# Fitting a helical minibinder to ribosomal protein uL23

This site on bacterial large ribosomal subunit protein uL23 mixes aromatic and aliphatic side chains with charged groups and exposed backbone. A binder has to cover the greasy parts without crowding them, while leaving the polar groups access to a partner or to water.

Target sequence: MKNPRDIIKWPLVTEKSYSLAGENKYTFAVDPAANKIEIKKAVEELFKVKVLKINTINVKGKPVRVRNIPGHKSDRKKAIVTLKEGDKIEIFS

Starting binder: SLREMYRRRAEEIIRETFDLFDEAYSIIGERGRGELPEELLESIDTLYRLVRRHAKSDLSSKLSVEIAEDQRILARLNLKFLKQQ

The predicted pose of the binder on its target:
């Protein structure tokens, strides 16, 4: 299994995902190759919390052109993580 | 009064959260935005806007303290991952 830090890339705070934080749900950018089991274990290990549910959203990369130079936007995956009631993500401070 | 206690507590938490943003934007300024993940920068900017909006609201309730606490968690999370870049 990959290192949790390689699976969980960074938090995603948008107007929509922010409203979910009051419902103990957090959204992360994750490794596109990671499955729900890996993401759940990574979050539980990294933040010492119990995860009840993982929802994933896959965003396919696509070819793009900038000034007629071909390129490619990489595949992305988002994970919405629901924590056990009473658990909060704690950052040491 | 109880309302003043909540207001003072929320204001204290919000000040701490702005300190976290000061650190985050200092890192962003030193690195340059082009050297950092766009989605992470958007998350930081979005939360900053939300915290500013909450700071201007009525802070005299228990809910206002809870919102400030949640915002502080997200700010710490953003800063943690920013430092790992």
């Amino acid at each position: 299994m990959k290192n949790p830090r390689d699976i969980i890339k960074w938090p995603l705070v948008t107007e929509k995902s922010y409203s979910l934080a009051g419902e103990n749900k957090y959204t992360f950018a994750v490794d596109p190759a990671a499955n729900k089991i890996e993401i759940k274990k990574a979050v539980e290990e990294l933040f010492k919390v119990k995860v009840l549910k993982i929802n994933t959203i896959n965003v396919k990369g696509k070819p793009v052109r900038v000034r007629n130079i071909p390129g490619h936007k990489s595949d992305r995956k988002k994970a919405i993580v629901t924590l056990k009631e009473g658990d909060k993500i704690e950052i040491f401070s | 009064s109880l309302r003043e206690m909540y207001r003072r507590r929320a204001e204290e938490i919000i000040r701490e959260t702005f300190d976290l943003f000061d650190e985050a934007y200092s890192i962003i300024g030193e690195r340059g935005r082009g050297e950092l993940p766009e989605e992470l920068l958007e998350s930081i900017d979005t939360l900053y806007r939300l915290v500013r909006r909450h700071a201007k609201s009525d802070l005299s309730s228990k809910l206002s303290v809870e919102i400030a606490e949640d915002q502080r968690i997200l700010a710490r999370l953003n800063l943690k991952f920013l430092k790992q870049q």

All structures and binding outcomes here are predictions from modeled interfaces, not measurements. The 85-residue binder meets the target mainly through its second and third helices. Replacements are always in the binder, and each design is built on and compared with the running best, initially the starting sequence.

## Design 1: Ile67→Trp and Phe81→Val

This is a much poorer predicted binder. Trp67 hydrogen-bonds to target Tyr18, but binder Gln71 loses its own bond there. Phe81, in helix 3, covers target Ile8 through Pro11 and Phe47, whereas valine reaches only Trp10. Uncovering that patch is the likelier cost.

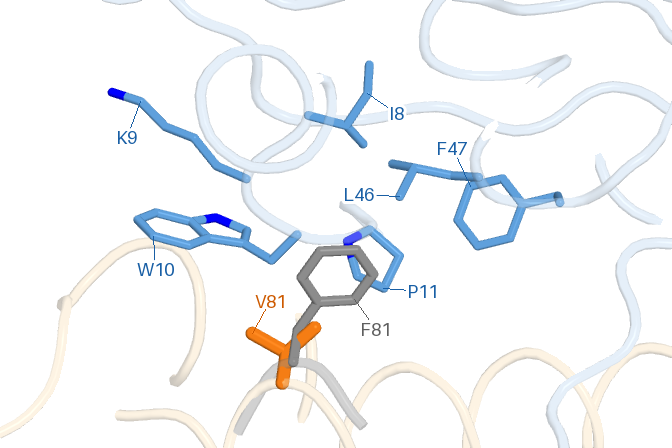
Phe81→Val near target Ile8, Trp10, Pro11 and Phe47, with the old side chain gray, the new one orange and target residues blue. Here and below, any dashes link polar atoms that lie close in one sampled model; the text follows the consensus of the predictions, so the two can differ.

## Design 2: Pro37→Ala and Glu42→Met

Predicted affinity decreases sharply. Pro37, in the loop before helix 2, rests against target Trp10, while Glu42 only grazes target Val13. The variant has no reliable placement, so the cause is unclear, though losing proline's rigidity could matter.

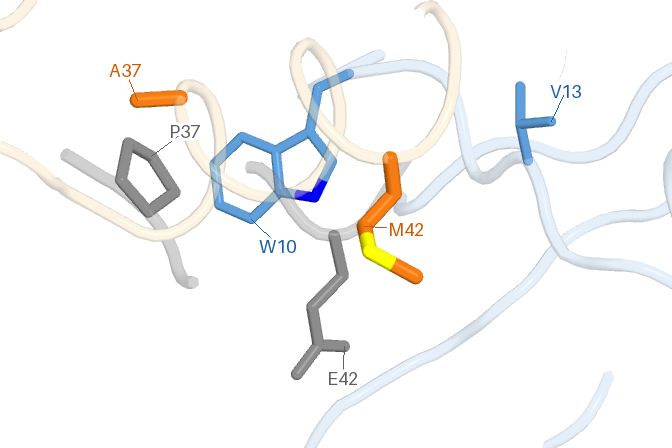
Pro37→Ala and Glu42→Met, overlaid on the earlier pose, near target Trp10 and Val13.

## Design 3: Lys80→Tyr and Phe81→Glu

The pair comes out far behind in the prediction. Tyr80 turns a like-charge encounter with target Arg5 into a hydrogen bond. Glu81, however, loses target Ile8, Pro11 and Phe47, and a carboxylate probably suits this nonpolar patch badly.

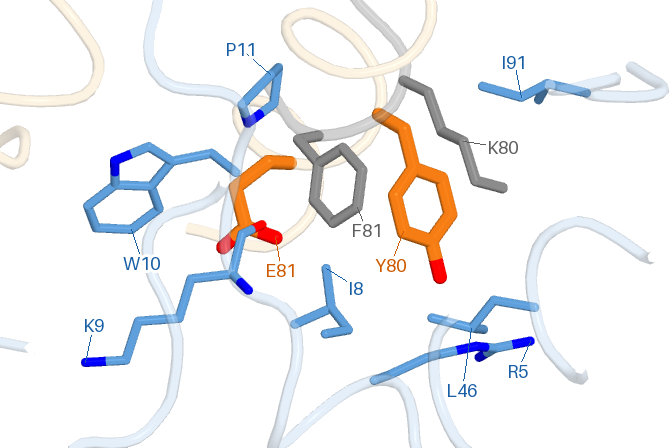
Lys80→Tyr and Phe81→Glu near target Arg5, Ile8, Trp10 and Pro11.

## Design 4: Thr46→Val and Lys80→Tyr

Predicted affinity increases, and this becomes the running best. Val46, in helix 2, keeps threonine's contacts with target Val13 and Thr14, with a methyl in place of the hydroxyl. Tyr80 removes the positive charge near target Arg5 and lies against Phe47 and Ile91, this time with Phe81 intact. Either replacement could supply the gain.

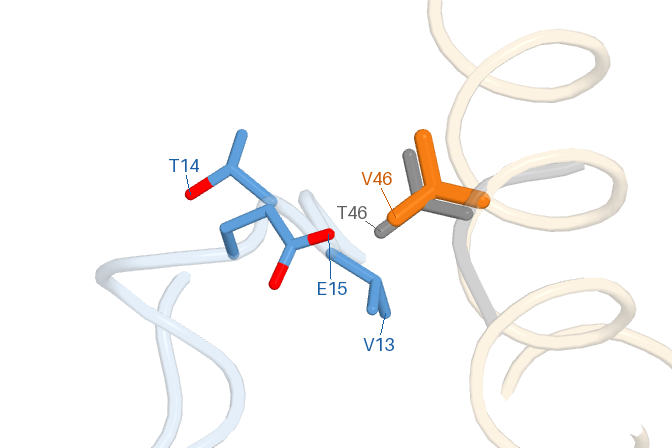
Thr46→Val beside target Val13, Thr14 and Glu15.

## Design 5: Leu47→Phe and Leu50→Phe

These replacements are predicted to be harmful. The two helix 2 rings touch more of the target between Val13 and Tyr18. Yet binder Ser43 loses its hydrogen bond to the target's Pro11 backbone, and binder Arg53 its salt bridge to target Glu15. The bulk may push the helix out of position.

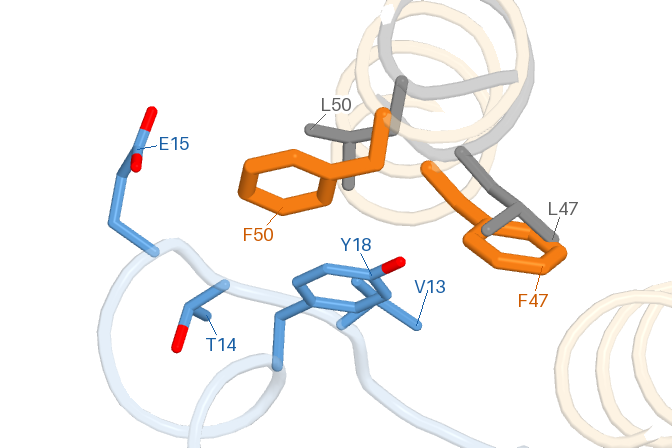
Leu47→Phe and Leu50→Phe near target Val13, Thr14, Glu15 and Tyr18.

## Design 6: His54→Leu and Gln71→Met

This is a better predicted binder and the new running best, keeping Val46 and Tyr80. His54 has no stable partner, whereas Leu54 leans on target Tyr18. Met71 gives up glutamine's hydrogen bond to that tyrosine and only brushes it, while binder Ile67 now meets target Tyr18 and Ala21. A more nonpolar surround for the ring may explain the gain.

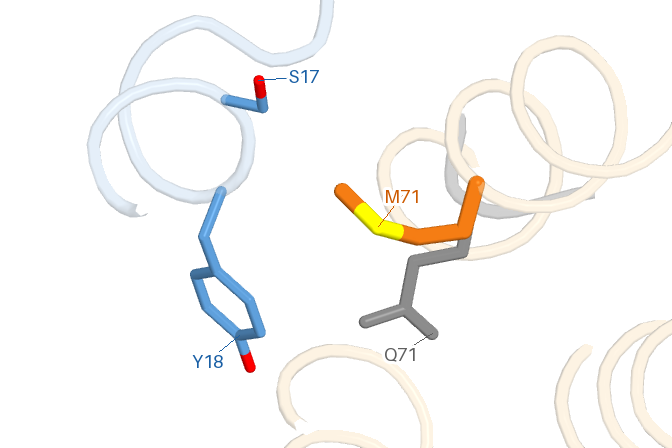
Gln71→Met beside target Ser17 and Tyr18.

## Design 7: Arg53→Trp and Asp70→Leu

The prediction puts this pair far behind. Arg53 forms a salt bridge with target Glu15, and Asp70 hydrogen-bonds to the target's Gly22 backbone. Neither new side chain can reproduce those interactions, which may be why no convincing complex emerges.

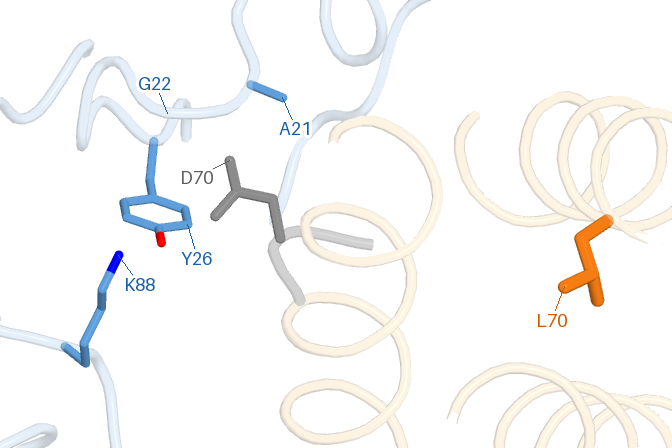
Asp70→Leu, overlaid on the earlier pose, near target Ala21, Gly22 and Lys88.

## Design 8: Leu50→Gln and Leu54→His

Predicted affinity decreases steeply. Gln50 still touches target Tyr18 but loses Glu15, and the restored His54 again finds no lasting partner. Both replacements make the tyrosine's surroundings more polar, supporting the idea that it favors aliphatic neighbors.

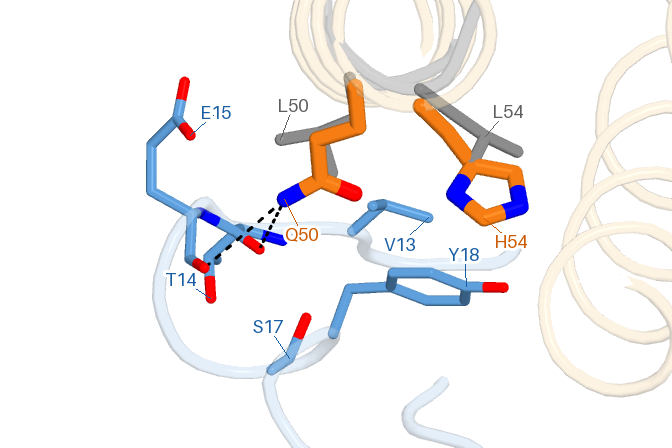
Leu50→Gln and Leu54→His near target Glu15 and Tyr18.

## Design 9: Ile67→Phe and Phe81→Tyr

The result is a far poorer predicted binder. Phe67 keeps target Ala21 but loses Tyr18, as does binder Leu54. Tyr81 still covers target Ile8 through Pro11 but misses Phe47. Its hydroxyl may fit poorly there, although the disturbance around Tyr18 could matter as much.

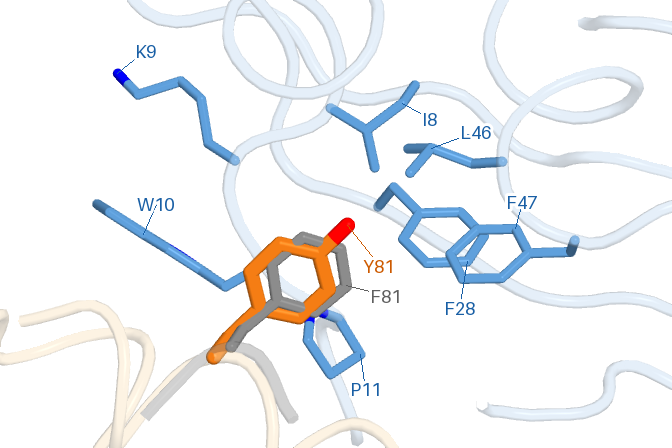
Phe81→Tyr near target Ile8, Trp10, Pro11 and Phe47.

## Design 10: Val46→Leu and Asp70→Gly

This combination is predicted to be very harmful. No trustworthy pose is available, so explanations are tentative. Leucine may be too long for valine's place against target Val13 and Thr14, while glycine removes the side chain beside target Ala21 and Gly22 and tends to weaken helices.

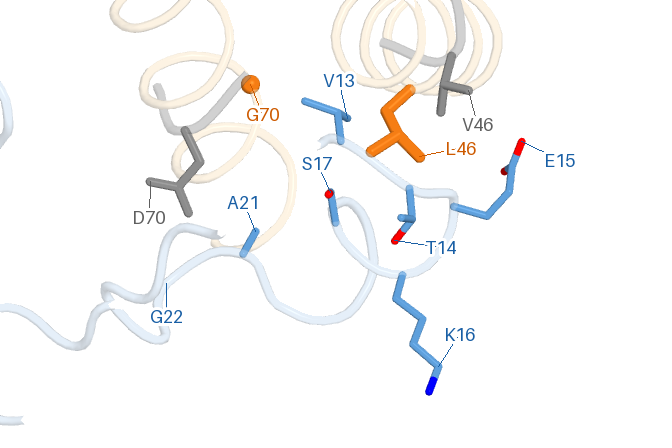
Val46→Leu and Asp70→Gly, overlaid on the earlier pose, near target Val13, Thr14, Ala21 and Gly22.

## Design 11: Leu54→Phe and Leu74→Met

The design comes out behind in the prediction. Phe54 still meets target Tyr18, but binder Ile67 loses that residue and Ala21. In helix 3, Leu74 spans target Val13 and Tyr26, whereas methionine keeps only Tyr26. Shape seems to count as well as hydrophobicity.

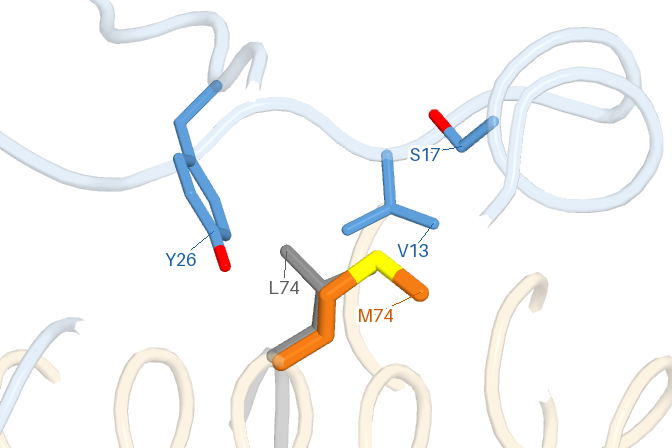
Leu74→Met near target Val13, Ser17 and Tyr26.

## Design 12: Leu63→Glu and Ile73→Thr

Predicted affinity decreases. Position 63 makes no persistent target contact with either side chain. Ile73 touches target Tyr26 and Ile89, while the smaller, more polar threonine retains only Ile89. That thinner coverage is a plausible cause, though an indirect effect of Glu63 remains possible.

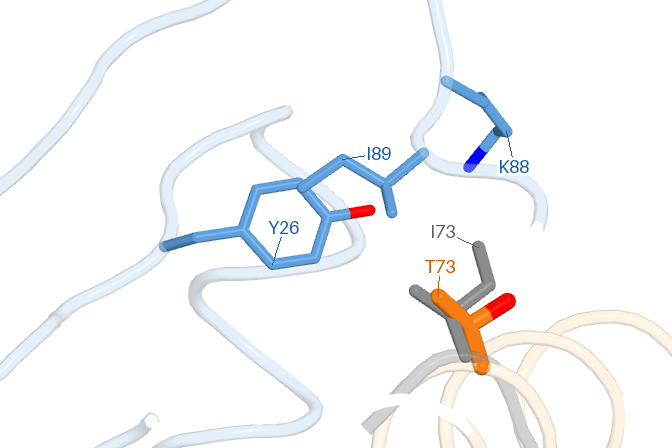
Ile73→Thr near target Tyr26, Lys88 and Ile89.

## Design 13: Glu39→Asp and Leu40→Ile

These conservative replacements give a poorer predicted binder. Early in helix 2, Ile40 still touches target Trp10. Asp39 preserves the salt bridge to target Arg76 but loses the Trp10 hydrogen bond and the Leu12 contact, suggesting that glutamate's reach matters along with its charge.

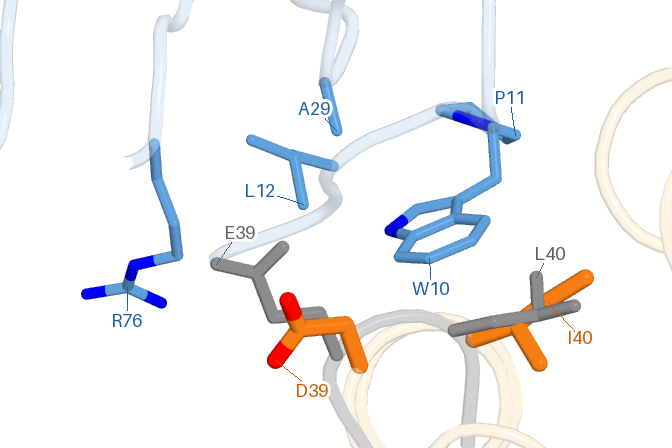
Glu39→Asp and Leu40→Ile near target Trp10, Leu12 and Arg76.

## Design 14: Ile73→Trp and Leu74→His

Predicted affinity decreases greatly. Together, the original side chains cover target Val13, Tyr26 and Ile89. A bulky indole and a polar imidazole may fit that surface badly, but the variant's docking is too uncertain to tell.

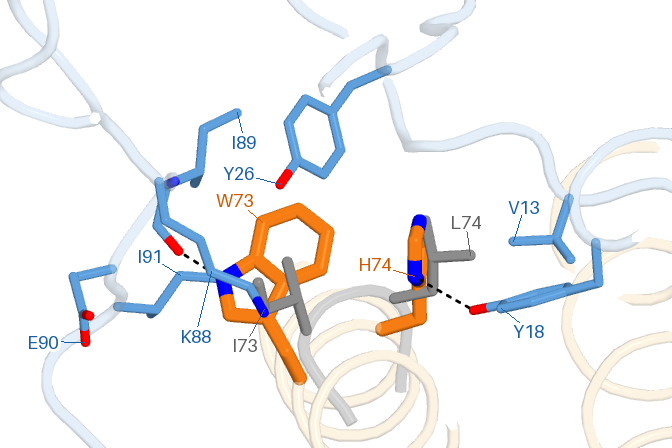
Ile73→Trp and Leu74→His, overlaid on the earlier pose, near target Val13, Tyr26 and Ile89.

## Design 15: Ser43→Leu and Asp70→Trp

This design lands far behind in the prediction. Trp70 spreads across target Ser17, Leu20, Ala21 and Tyr26 and bonds to the Lys25 backbone. Leu43, though, cannot make serine's hydrogen bonds to the target backbone at Pro11 and Val13, and binder Glu39 loses its bond to target Trp10. The added surface apparently fails to compensate.

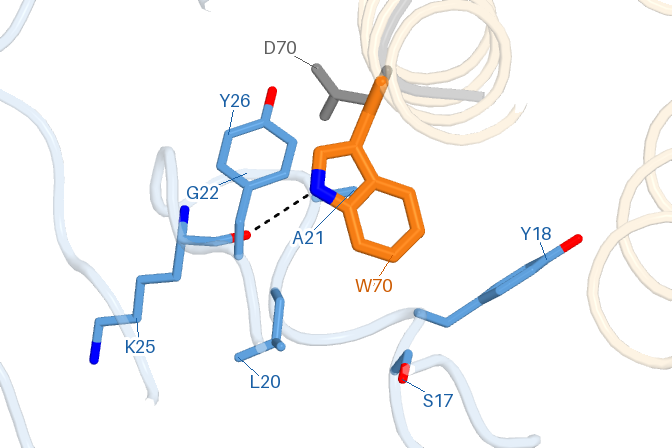
Asp70→Trp among target Ser17, Leu20, Ala21, Lys25 and Tyr26.

## Design 16: Glu38→Lys and Leu54→Tyr

The replacements are predicted to be harmful. Position 38 has no regular target partner before or after. Tyr54 loses leucine's contact with target Tyr18, which may explain the decline, although the charge reversal could also act at a distance.

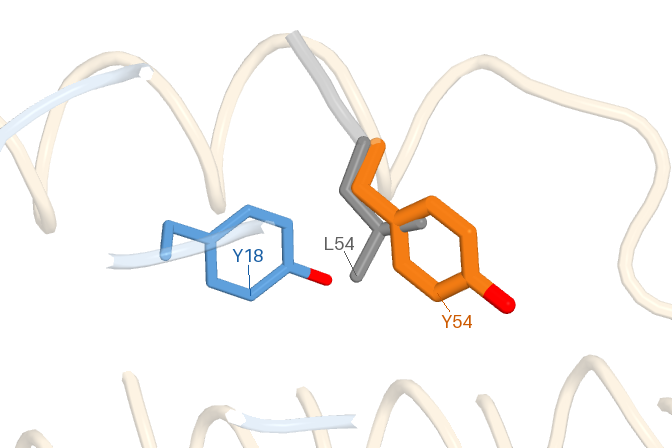
Leu54→Tyr near target Tyr18.

## Design 17: Ser43→Arg and Gln85→Gly

Here predicted affinity decreases heavily. The terminal Gln85 only skims target Lys9 and Trp10, whereas Ser43 sits close against the target backbone. Crowding by arginine is the likelier problem, but there is no dependable pose to confirm it.

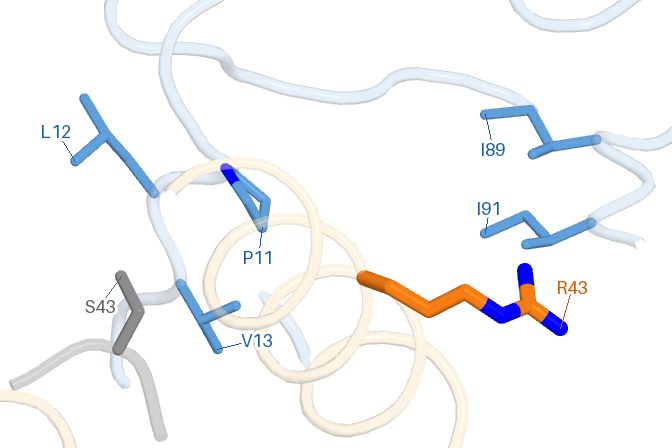
Ser43→Arg, overlaid on the earlier pose, near target Pro11, Leu12 and Val13.

## Design 18: Ser43→Gln and Leu54→Phe

This is a much poorer predicted binder. Phe54 stays against target Tyr18. Gln43 keeps the backbone bond to target Val13 but loses the one to Pro11, and binder Glu39 loses its Trp10 bond and Leu12 contact on the target. As with leucine and arginine, the side chain may simply be too large for position 43.

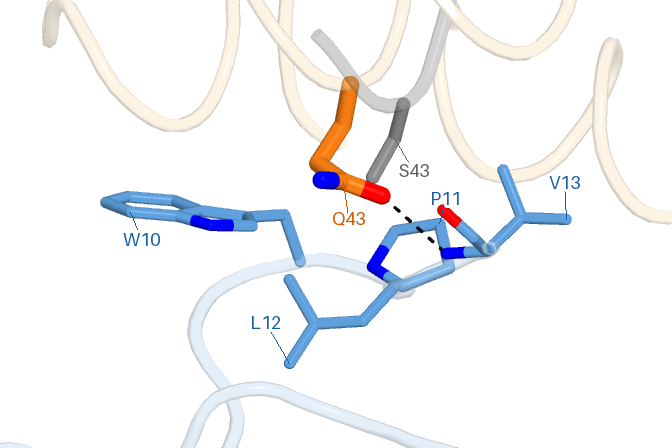
Ser43→Gln near target Trp10, Pro11, Leu12 and Val13.

## Design 19: Leu50→Phe and Ile73→Arg

The pair comes out far behind in the prediction. Phe50 keeps target Tyr18 but loses Glu15, and binder Leu54 no longer meets the tyrosine. Arg73 gains a salt bridge to target Glu90, but abandons Tyr26 and approaches the like-charged Lys88. The new ion pair seems not to repay these costs.

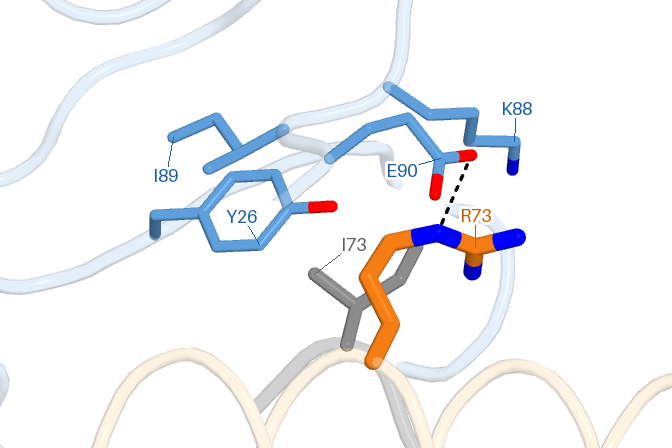
Ile73→Arg near target Tyr26, Lys88, Ile89 and Glu90.

## The final binder

The best overall is design 6, carrying Thr46→Val, His54→Leu, Gln71→Met and Lys80→Tyr. It is a far better predicted binder than the start, with a confidently modeled interface.

Final sequence: SLREMYRRRAEEIIRETFDLFDEAYSIIGERGRGELPEELLESIDVLYRLVRRLAKSDLSSKLSVEIAEDMRILARLNLYFLKQQ

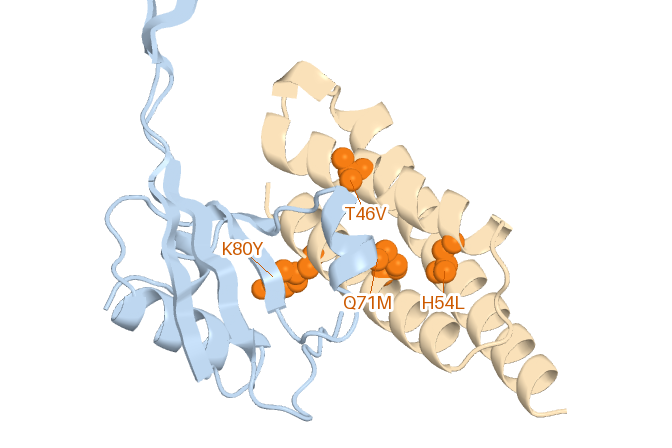
The final complex, with the target pale blue, the binder pale orange and side chains that differ from the start as orange spheres.

## What this target wants

Because replacements come in pairs, preferences at single positions are inferences. The predictions favor a nonpolar ring at binder position 81, covering target Ile8 through Pro11 and Phe47, flanked by Leu77 and an uncharged Tyr80. They also favor moderate-sized aliphatic side chains: binder Val46, Leu47 and Leu74 around target Val13; binder Leu50, Leu54 and Ile67 around target Tyr18; and binder Ile73 against target Tyr26 and Ile89.

The favored polar contacts depend on size and reach. A small hydroxyl at binder position 43 bonds to the target backbone, and binder Glu39 spans target Trp10 and Arg76. Binder Arg49 and Arg53 pair with target Glu15, while binder Asp70 meets the target's Gly22 backbone.

The predictions argue against enlarging Ser43, shrinking or adding polarity to Phe81, and swapping the fitted aliphatic residues for rings or polar groups. On this surface, extra contacts do not reliably improve predicted binding when they displace existing ones.